Engineer: The target is a Pseudomonas type II toxin-antitoxin mRNA interferase toxin of the RelE/StbE family.

Its sequence: MFKIQTTEQFRADFRLQLSRGPDLAAFKDVVRHLEKQLPLPPRHCDGQLVGAPGRWCCLVSYDWWLIYQCDIRAGAITLEQTGPHSYLFE

The starting antibody Fv, numbered sequentially along each chain: VH: QVQLVQSGAEVKKPGSSVKVSCKASGYTSKYDFISWVRQAPGQGLEYLGIIGPSNRMVNYNEKFKGRVTITADKSTSTAYMELSSLRSEDTAVYYCARGVIGYDEPGNGLDVWGQGTMVTVSS VL: DVVMTQSPLSLPVTLGQPASISCRSSQSPPDDDDDNYLYWFQQRPGQSPRRLIYENSNRDSGVPDRFSGSGSGTDFTLKISRVEAEDVGVYYCMQPVGSQRTFGQGTKLEIK

In silico complex, binder last:
């Protein structure tokens, strides 16, 4: 199983996201798949960020995105940023 | 209603590259993803990759070993697929396909297809 | 790599009779809580593909109710209850796994 790590930015983002009453079950499901290196179901719509090898993006639930780094050599997933589309990409 | 209009047919030599465009018109959304699929003459469909132009997300079919580059220009609502180091077996009709991809969105993509672009690779 | 195997590859059918197309995935669902998610496409002669069924059994808007999808795990079926002349074409299944998408080889449906 891969180790889950977080950045300071992710922890701040997540606290803000919690204030919105989000679907925490969906978030836990995403993390479970990442820990186990299982393919994400299509609803989570994962993909790599353009020009950023090893950085990924997935849809946790409605208008809730997660940006993470996958380091295969270290066996680690680092959660980097999260939040609404407008916050992350606009 | 969304329409996808692709660039015209191309004839290319082996070793060169081709760039096919796919312009979307009508309703668009921040969850509109453009996929690329090809079909060699008399053969089935083969997935090439996808781009989410609003969030800059991309995925590629690993079989192409980095020969495929998918990009988008949000200001013109146009996606592009570039295939490099062309071989004769790359002769195919290249389709773009669009769909909303989201947590609660039905179907998660590939529901609107372009007309196809014939690319012929010949010596 | 996931392989999607369709059967039959050629399907001649009498007008008004039912038709059935099978699709099998080489990959078991990745986890007990997940399923494989199957899509069906129709390609009429000289046309672009058209999505018929998404996520195993859901019919797209505008698709006649004579089309139905079923199955789970590794075995999936597209059924046409009464074949009409407009149903001639090639039918493809497709399975997304993570960020990858794999099509079956196609089933050519023809009248008679």
């Amino acid at each position: 199983m891969f180790k889950i790590q977080t950045t300071e930015q992710f922890r701040a983002d997540f606290r803000l996201q919690l204030s919105r009453g989000p679907d925490l079950a969906a978030f836990k499901d995403v993390v479970r798949h990442l820990e186990k290196q299982l393919p994400l179901p299509p609803r989570h719509c994962d993909g790599q960020l353009v020009g950023a090898p090893g950085r990924w993006c997935c849809l946790v639930s409605y208008d809730w995105w997660l940006i993470y780094q996958c380091d295969i050599r270290a066996g680690a997933i680092t959660l980097e940023q999260t939040g609404p589309h407008s916050y992350l990409f606009e | 209603q969304v329409q996808l209009v692709q660039s015209g047919a191309e004839v290319k030599k082996p070793g060169s590259s081709v760039k096919v465009s796919c312009k979307a018109s009508g309703y668009t959304s921040k969850y509109d993803f453009i996929s690329w699929v090809r079909q060699a003459p008399g053969q089935g469909l083969e997935y090439l990759g996808i781009i989410g132009p609003s969030n800059r997300m991309v995925n590629y079919n690993e079989k192409f070993k980095g020969r495929v580059t998918i990009t988008a220009d949000k200001s013109t609502s146009t996606a592009y697929m570039e295939l490099s180091s062309l071989r004769s077996e790359d002769t195919a009709v290249y389709y773009c396909a669009r769909g909303v991809i989201g947590y609660d969105e039905p179907g998660n993509g590939l529901d609107v297809w372009g007309q196809g672009t014939m690319v012929t690779v010949s010596s | 790599d996931v392989v999607m195997t369709q059967s039959p590859l050629s399907l001649p059918v009498t007008l008004g009779q039912p038709a059935s197309i099978s699709c099998r995935s080489s990959q078991s669902p990745p986890d007990d809580d997940d399923d494989n998610y199957l899509y069906w496409f129709q390609q009429r002669p000289g046309q672009s593909p058209r999505r018929l069924i998404y996520e195993n059994s859901n019919r797209d808007s505008g698709v006649p109710d004579r089309f139905s999808g079923s199955g789970s795990g590794t075995d999936f079926t597209l059924k046409i209850s009464r074949v009409e002349a407009e149903d001639v074409g090639v039918y493809y299944c497709m399975q997304p796994v993570g960020s990858q998408r794999t099509f079956g080889q196609g089933t050519k449906l023809e009248i008679k």

Analyst: Every structure and outcome here is a computed view of the interface, not a laboratory measurement.

Engineer: The first trial makes VH V58S and VL D34R. How does it fare?

Analyst: It scores far below the start, which remains our reference, the best design so far. VH V58 pairs backbones with target Q48 and rests against target V50, while VL D34 hydrogen bonds to target H33. Serine offers less nonpolar surface and arginine reverses a charge. Either could matter, but the variant has no reliable placement to inspect.

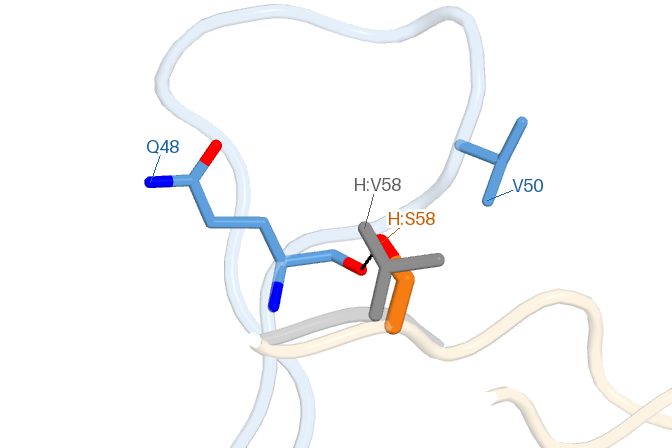
VH V58S near target Q48 and V50, with the old side chain gray, the new one orange and target residues blue. Each close-up shows one of several predicted models, with close polar atoms joined by dashes; some don't hold up in repeat predictions, and the text doesn't count them.

Engineer: What about VH G52Y and R56G with VL D33Y and P96E?

Analyst: That set is computed to be favorable and becomes the reference. VH Y52 reaches target C45, where glycine had no lasting contact. VL D33 only grazed target R32, whereas tyrosine lies along target L40, P41 and P42 and hydrogen bonds to the L40 backbone. VH G56 gives up a backbone bond to target V50, and VL E96 stays against target P42. Elsewhere, VH S54 and VL D32 gain hydrogen bonds to target H85 and H33, respectively, while VL D31 loses its salt bridge to target R32. Aromatic rings suit proline and cysteine surfaces, so the tyrosines plausibly help, though neither is tested alone.

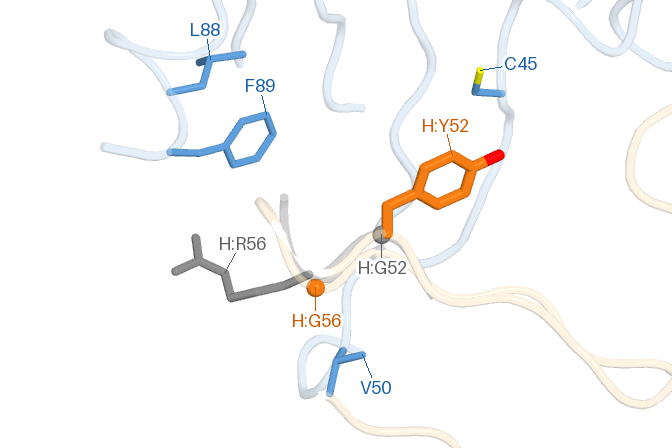
VH R56G and G52Y with target C45, V50, L88 and F89.

Engineer: On that reference, what do VH K30N and Y31K do?

Analyst: They score about level with it, so neither is kept. VH K30 leans on target H85, while asparagine merely brushes target E90. VH position 31 trades a faint touch on target D63 for one on target Y62. These side chains seem to contribute little in this setting.

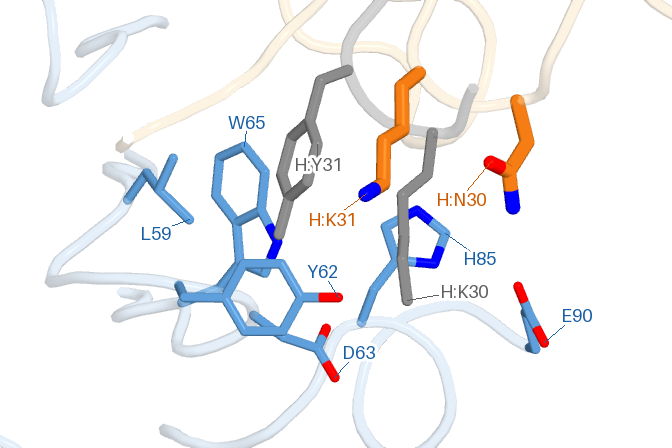
VH Y31K and K30N with target Y62, D63, H85 and E90.

Engineer: Next come VH G56A and Y103D with VL Y33F and Y37F.

Analyst: The combination is computed to be strongly unfavorable. VH A56 restores the backbone bond to target V50, but VH D103 loses the tyrosine's contacts with target R43, H44 and S61. VL F33, lacking the hydroxyl, loses the bond to target L40 and touches only target P42, which VL F37 leaves. A weaker hold on this proline-rich stretch may contribute, but cannot be separated from the VH changes.

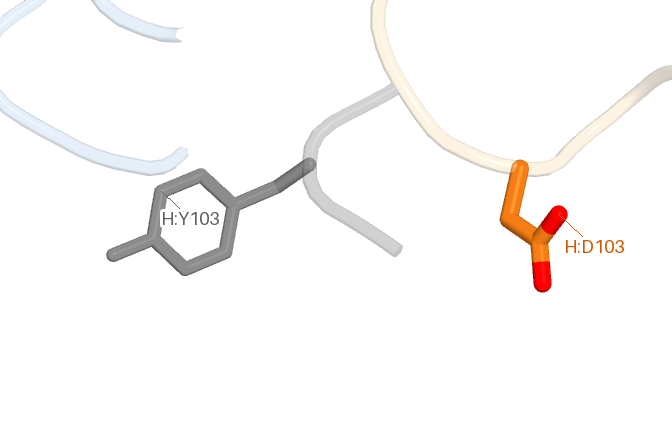
VH Y103D, with the old binder laid onto the new pose and no target residue near enough to draw.

Engineer: And VH Y31W and S54K with VL D32N and Y37F?

Analyst: This scores below the reference. VH W31 settles against target D63 and W65, and VL F37 touches target P41 as well as P42. VL N32 removes a like-charge pairing with target D29, keeps the bond to target H33 and adds one to the target P39 backbone. Against those gains, VH K54 touches target H85 without serine's hydrogen bond, and VH Y103 leaves target R43. Such mixed changes give no clear cause.

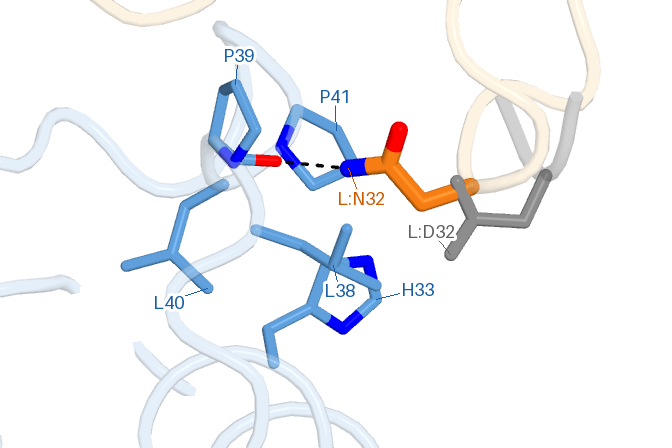
VL D32N with target H33, L38, P39, L40 and P41.

Engineer: How do VH G56R, M57K and I101L fare with VL D32E?

Analyst: They score far below the reference, with no dependable pose. In the reference, VH M57 nestles among target C45, G47, C57 and W65, and VH I101 also meets target C45. Burying lysine's charge in that largely nonpolar patch could be costly, although this is an inference from the old contacts only.

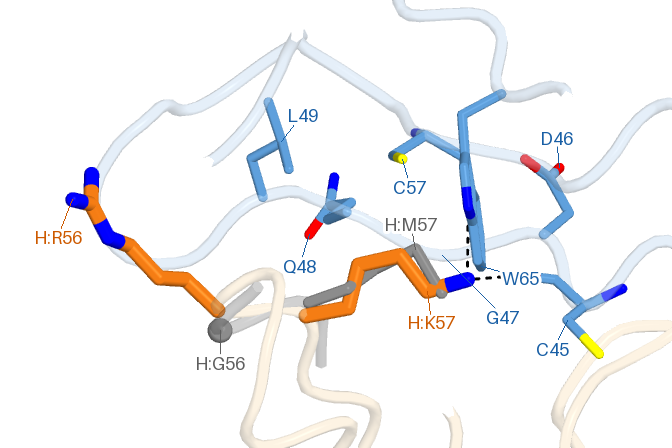
VH M57K and G56R with target C45, G47, Q48, C57 and W65.

Engineer: Suppose only VL changes, through Y33F and E96W.

Analyst: That pair is computed to be highly unfavorable. VL F33 has no stable contact where tyrosine covered target L40 through P42, while VL W96 meets target P42 as glutamate did. VL D32 also loses its bond to target H33, and VL D34 its salt bridge to target R43. The tyrosine hydroxyl may anchor this loop, CDR-L1, or the bulky tryptophan may displace it.

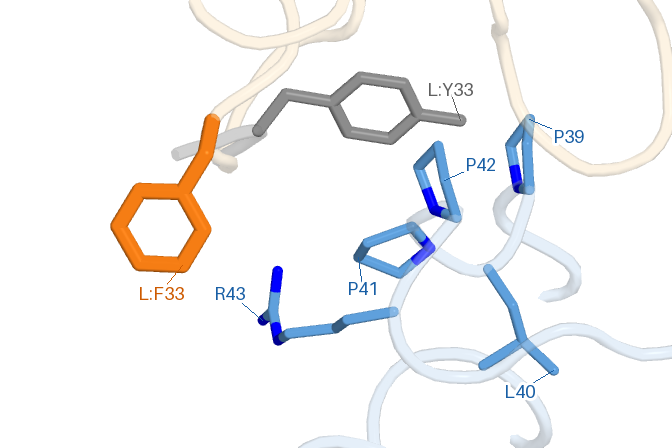
VL Y33F beside target P39 through R43.

Engineer: What happens with VH M57H and VL E96L?

Analyst: The design scores far below the reference. VH H57 stays in methionine's patch, hydrogen bonding to the target C45 backbone and reaching target L49, and VL L96 still touches target P42. However, VH S54 loses its bond to target H85. A rigid, polar ring may fit the patch less well than flexible methionine, though the leucine could share responsibility.

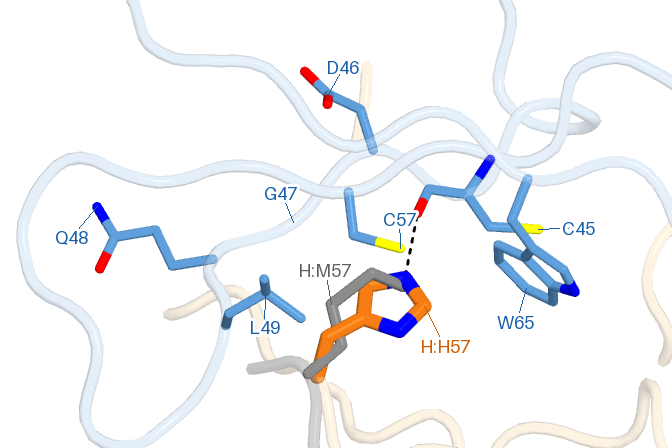
VH M57H with target C45, G47, L49, C57 and W65.

Engineer: How about VH Y103E with VL Y37K?

Analyst: The outcome is essentially unchanged, and the reference stands. In CDR-H3, VH E103 contacts target Y62 in place of target R43, H44 and S61. VL K37 only skims target P42, where tyrosine sat firmly, and VL D32 and Y33 lose their bonds to target H33 and L40. VH position 103 apparently does not need its ring.

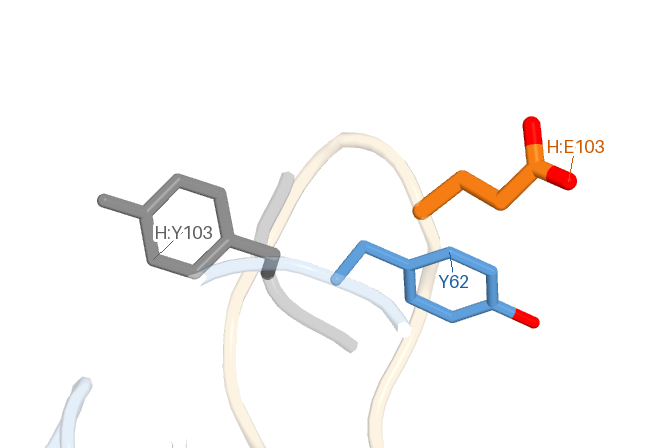
VH Y103E near target Y62, with the old binder laid onto the new pose.

Engineer: And VH Y103E with VH G109S?

Analyst: This pair scores above the reference, and both substitutions carry forward. VH E103 again moves to target Y62, while VH position 109 has no persistent target contact before or after. VH Y31 now also meets target Y62, and VH P106 rests on target R43. Serine might shape CDR-H3 indirectly, or keeping VL Y37 might let a benefit of the glutamate show. The trials do not distinguish these readings.

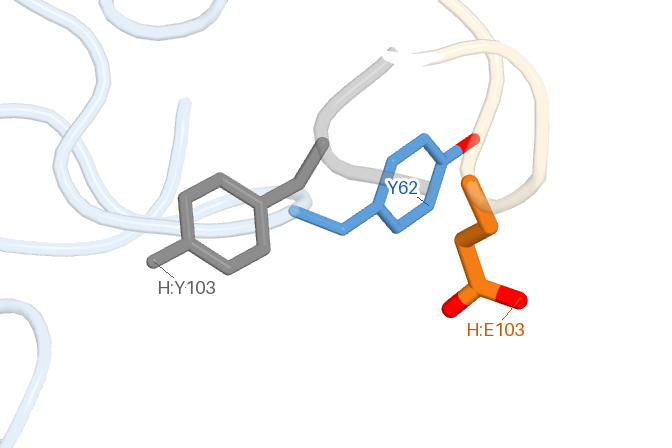
VH Y103E and target Y62, with the old binder superimposed on the new pose.

Engineer: From there, what of VH S54G, N55F and E103F with VL Q100T?

Analyst: They are computed to be unfavorable. VH F55 adds target W65 and H85 to asparagine's contact with target F89, and VH F103 spreads from target Y62 to L59 and D63. VH G54 bonds to target H85 through its backbone, and VL position 100 stays off the target. Meanwhile, VH Y31 loses target Y62 and its hydrogen bond to target D63, and VH M57 loses target W65. The new rings may be crowding out useful neighbors.

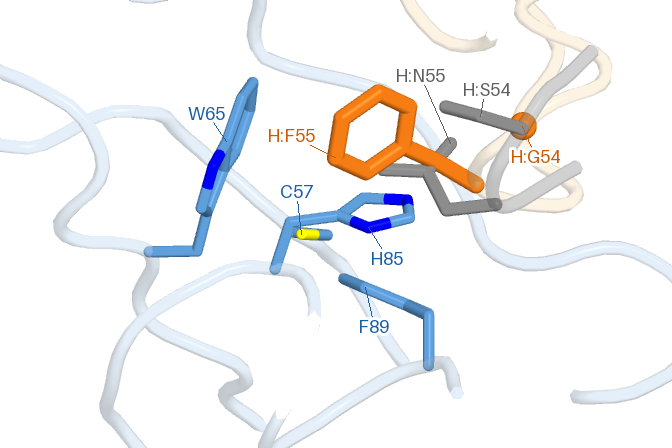
VH N55F and S54G with target C57, W65, H85 and F89.

Engineer: Take VH N55F, M57I, I101L and N108L together.

Analyst: Together they score far below the reference. VH F55 shifts from target F89 to W65 and H85, and VH I57 loses target C45. VH L101 keeps target C45 and adds L59, while VH position 108 remains out of contact. The hydrogen bonds from VH Y31 to target D63 and VH S54 to target H85 disappear, suggesting that added hydrophobic bulk does not make up for well-placed polar groups.

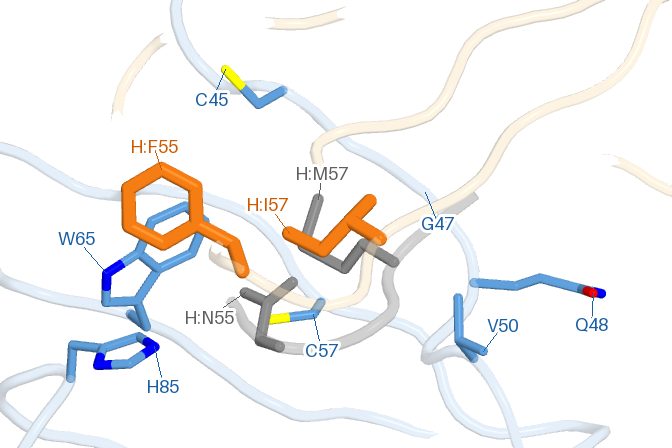
VH M57I and N55F with target C45, G47, C57, W65 and H85.

Engineer: What does VH M57I do alongside VH E105R?

Analyst: The result scores below the reference. VH I57 retains target G47, C57 and W65 but again misses target C45, perhaps because branched isoleucine lacks methionine's reach. VH position 105 makes no sustained contact in either form. That points toward the isoleucine, though a charge reversal can act without touching the target.

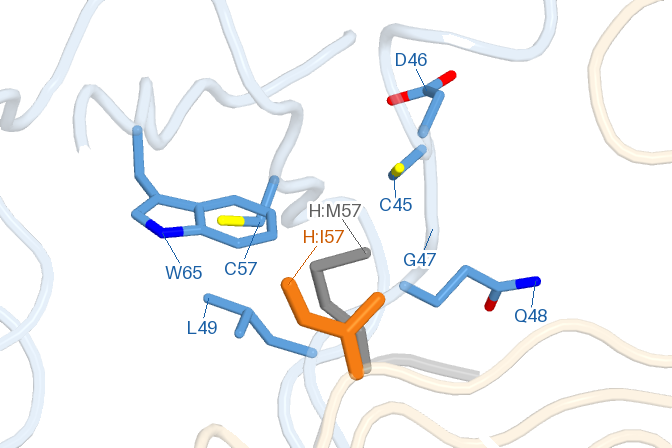
VH M57I among target C45, G47, C57 and W65.

Engineer: Consider VH Y31V, Y52I, N55Y and N59W.

Analyst: These are computed to be very unfavorable, and the binder cannot be placed with confidence. They remove the VH Y31 ring from target Y62 and W65, along with its bond to target D63, and the VH Y52 ring from target C45. Large aromatics replace VH N55, beside target F89, and VH N59, which bonds to the target D46 backbone. Lost contacts and crowding are both plausible causes.

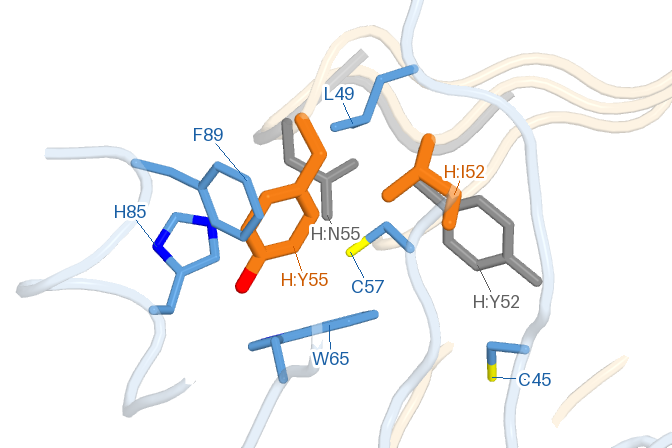
VH N55Y and Y52I near target C45, W65, H85 and F89, with the variant laid onto the earlier design's pose.

Engineer: What follows from VH N55F, M57I and G102D with VL Y33D?

Analyst: The variant scores far below the reference. VL D33 forms a salt bridge with target R43 but surrenders tyrosine's bonds to the target P39 and L40 backbone and its cover of target L40 through P42. VH D102 loses glycine's slight touch on target Y62. VH F55 again adds target W65 and H85, VH I57 misses target C45, and the side-chain hydrogen bonds of VH Y31 and S54 vanish. The new charge pairing seems too little compensation.

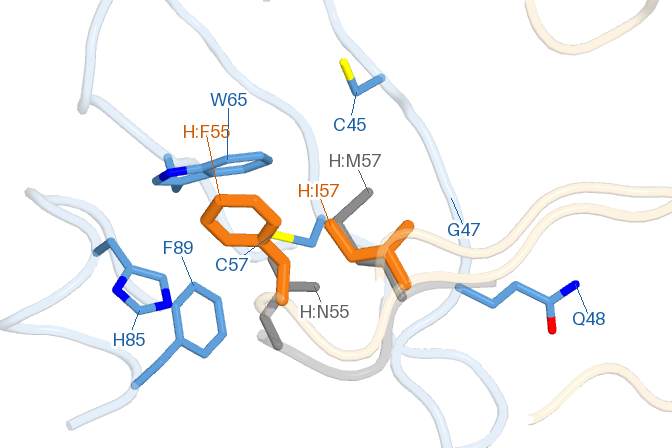
VH M57I and N55F with target C45, C57, W65, H85 and F89.

Engineer: And VH Y52R, N55F and M57I with VL Y33D?

Analyst: That is computed to be strongly unfavorable as well. VH R52 meets target C45 as tyrosine did, but VH I57 loses target C45 and W65 while VH F55 spreads onto target W65 and H85. VL D33 pairs with target R43, retaining only target P41 from tyrosine's contacts. VH Y31 loses its bond to target D63, as in every trial containing VH N55F, which hints that this ring disturbs its surroundings.

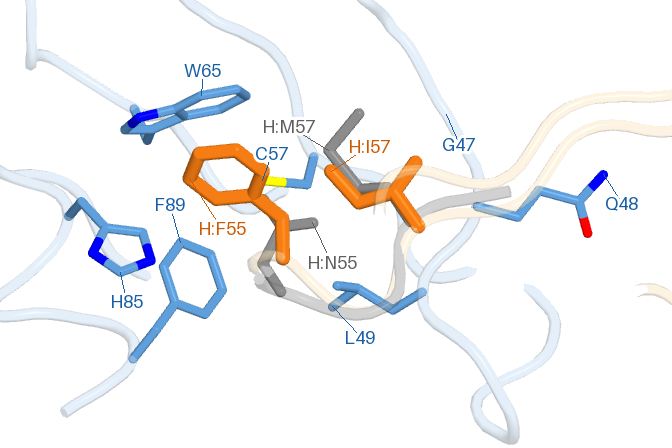
VH M57I and N55F with target G47, C57, W65, H85 and F89.

Engineer: Which design is best overall?

Analyst: The one from the tenth trial, carrying VH G52Y, R56G, Y103E and G109S with VL D33Y and P96E. It scores far above the start, with a confidently predicted interface.

Its sequence: VH: QVQLVQSGAEVKKPGSSVKVSCKASGYTSKYDFISWVRQAPGQGLEYLGIIYPSNGMVNYNEKFKGRVTITADKSTSTAYMELSSLRSEDTAVYYCARGVIGEDEPGNSLDVWGQGTMVTVSS VL: DVVMTQSPLSLPVTLGQPASISCRSSQSPPDDYDDNYLYWFQQRPGQSPRRLIYENSNRDSGVPDRFSGSGSGTDFTLKISRVEAEDVGVYYCMQEVGSQRTFGQGTKLEIK

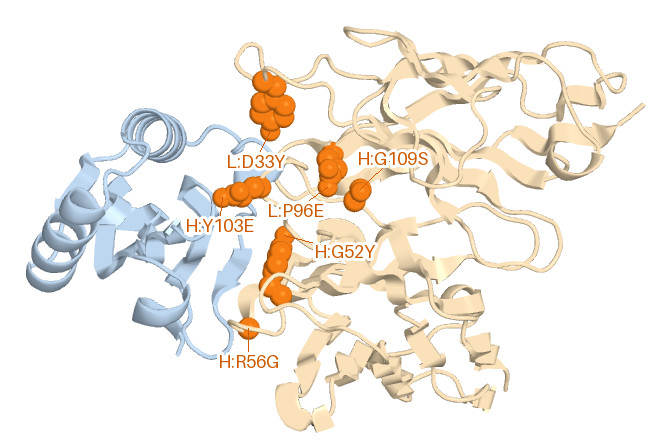
The whole final complex, with the target pale blue, the binder pale orange and side chains that differ from the start as orange spheres.

Engineer: What does this target want from a binder?

Analyst: The predictions favor covering two largely nonpolar patches. Around target C45, C57 and W65, they favor flexible VH M57, supported by VH Y52 and I101. Along target P39 through P42, they favor VL Y33, with a ring for the prolines and a hydroxyl for the backbone, beside VL Y37.

Polar contacts frame those patches: VH Y31 to target D63, VH S54 to target H85, VH V58 and N59 to the target backbone at Q48 and D46, and VL D34 to target R43. Glutamate is accommodated at VH position 103, beside target Y62.

Since the substitutions come in groups, individual cautions remain inferences. Still, the predictions favor avoiding charged, branched or ring-shaped replacements for VH M57, aromatics at VH position 55, and phenylalanine or aspartate at VL position 33, even where these create new contacts.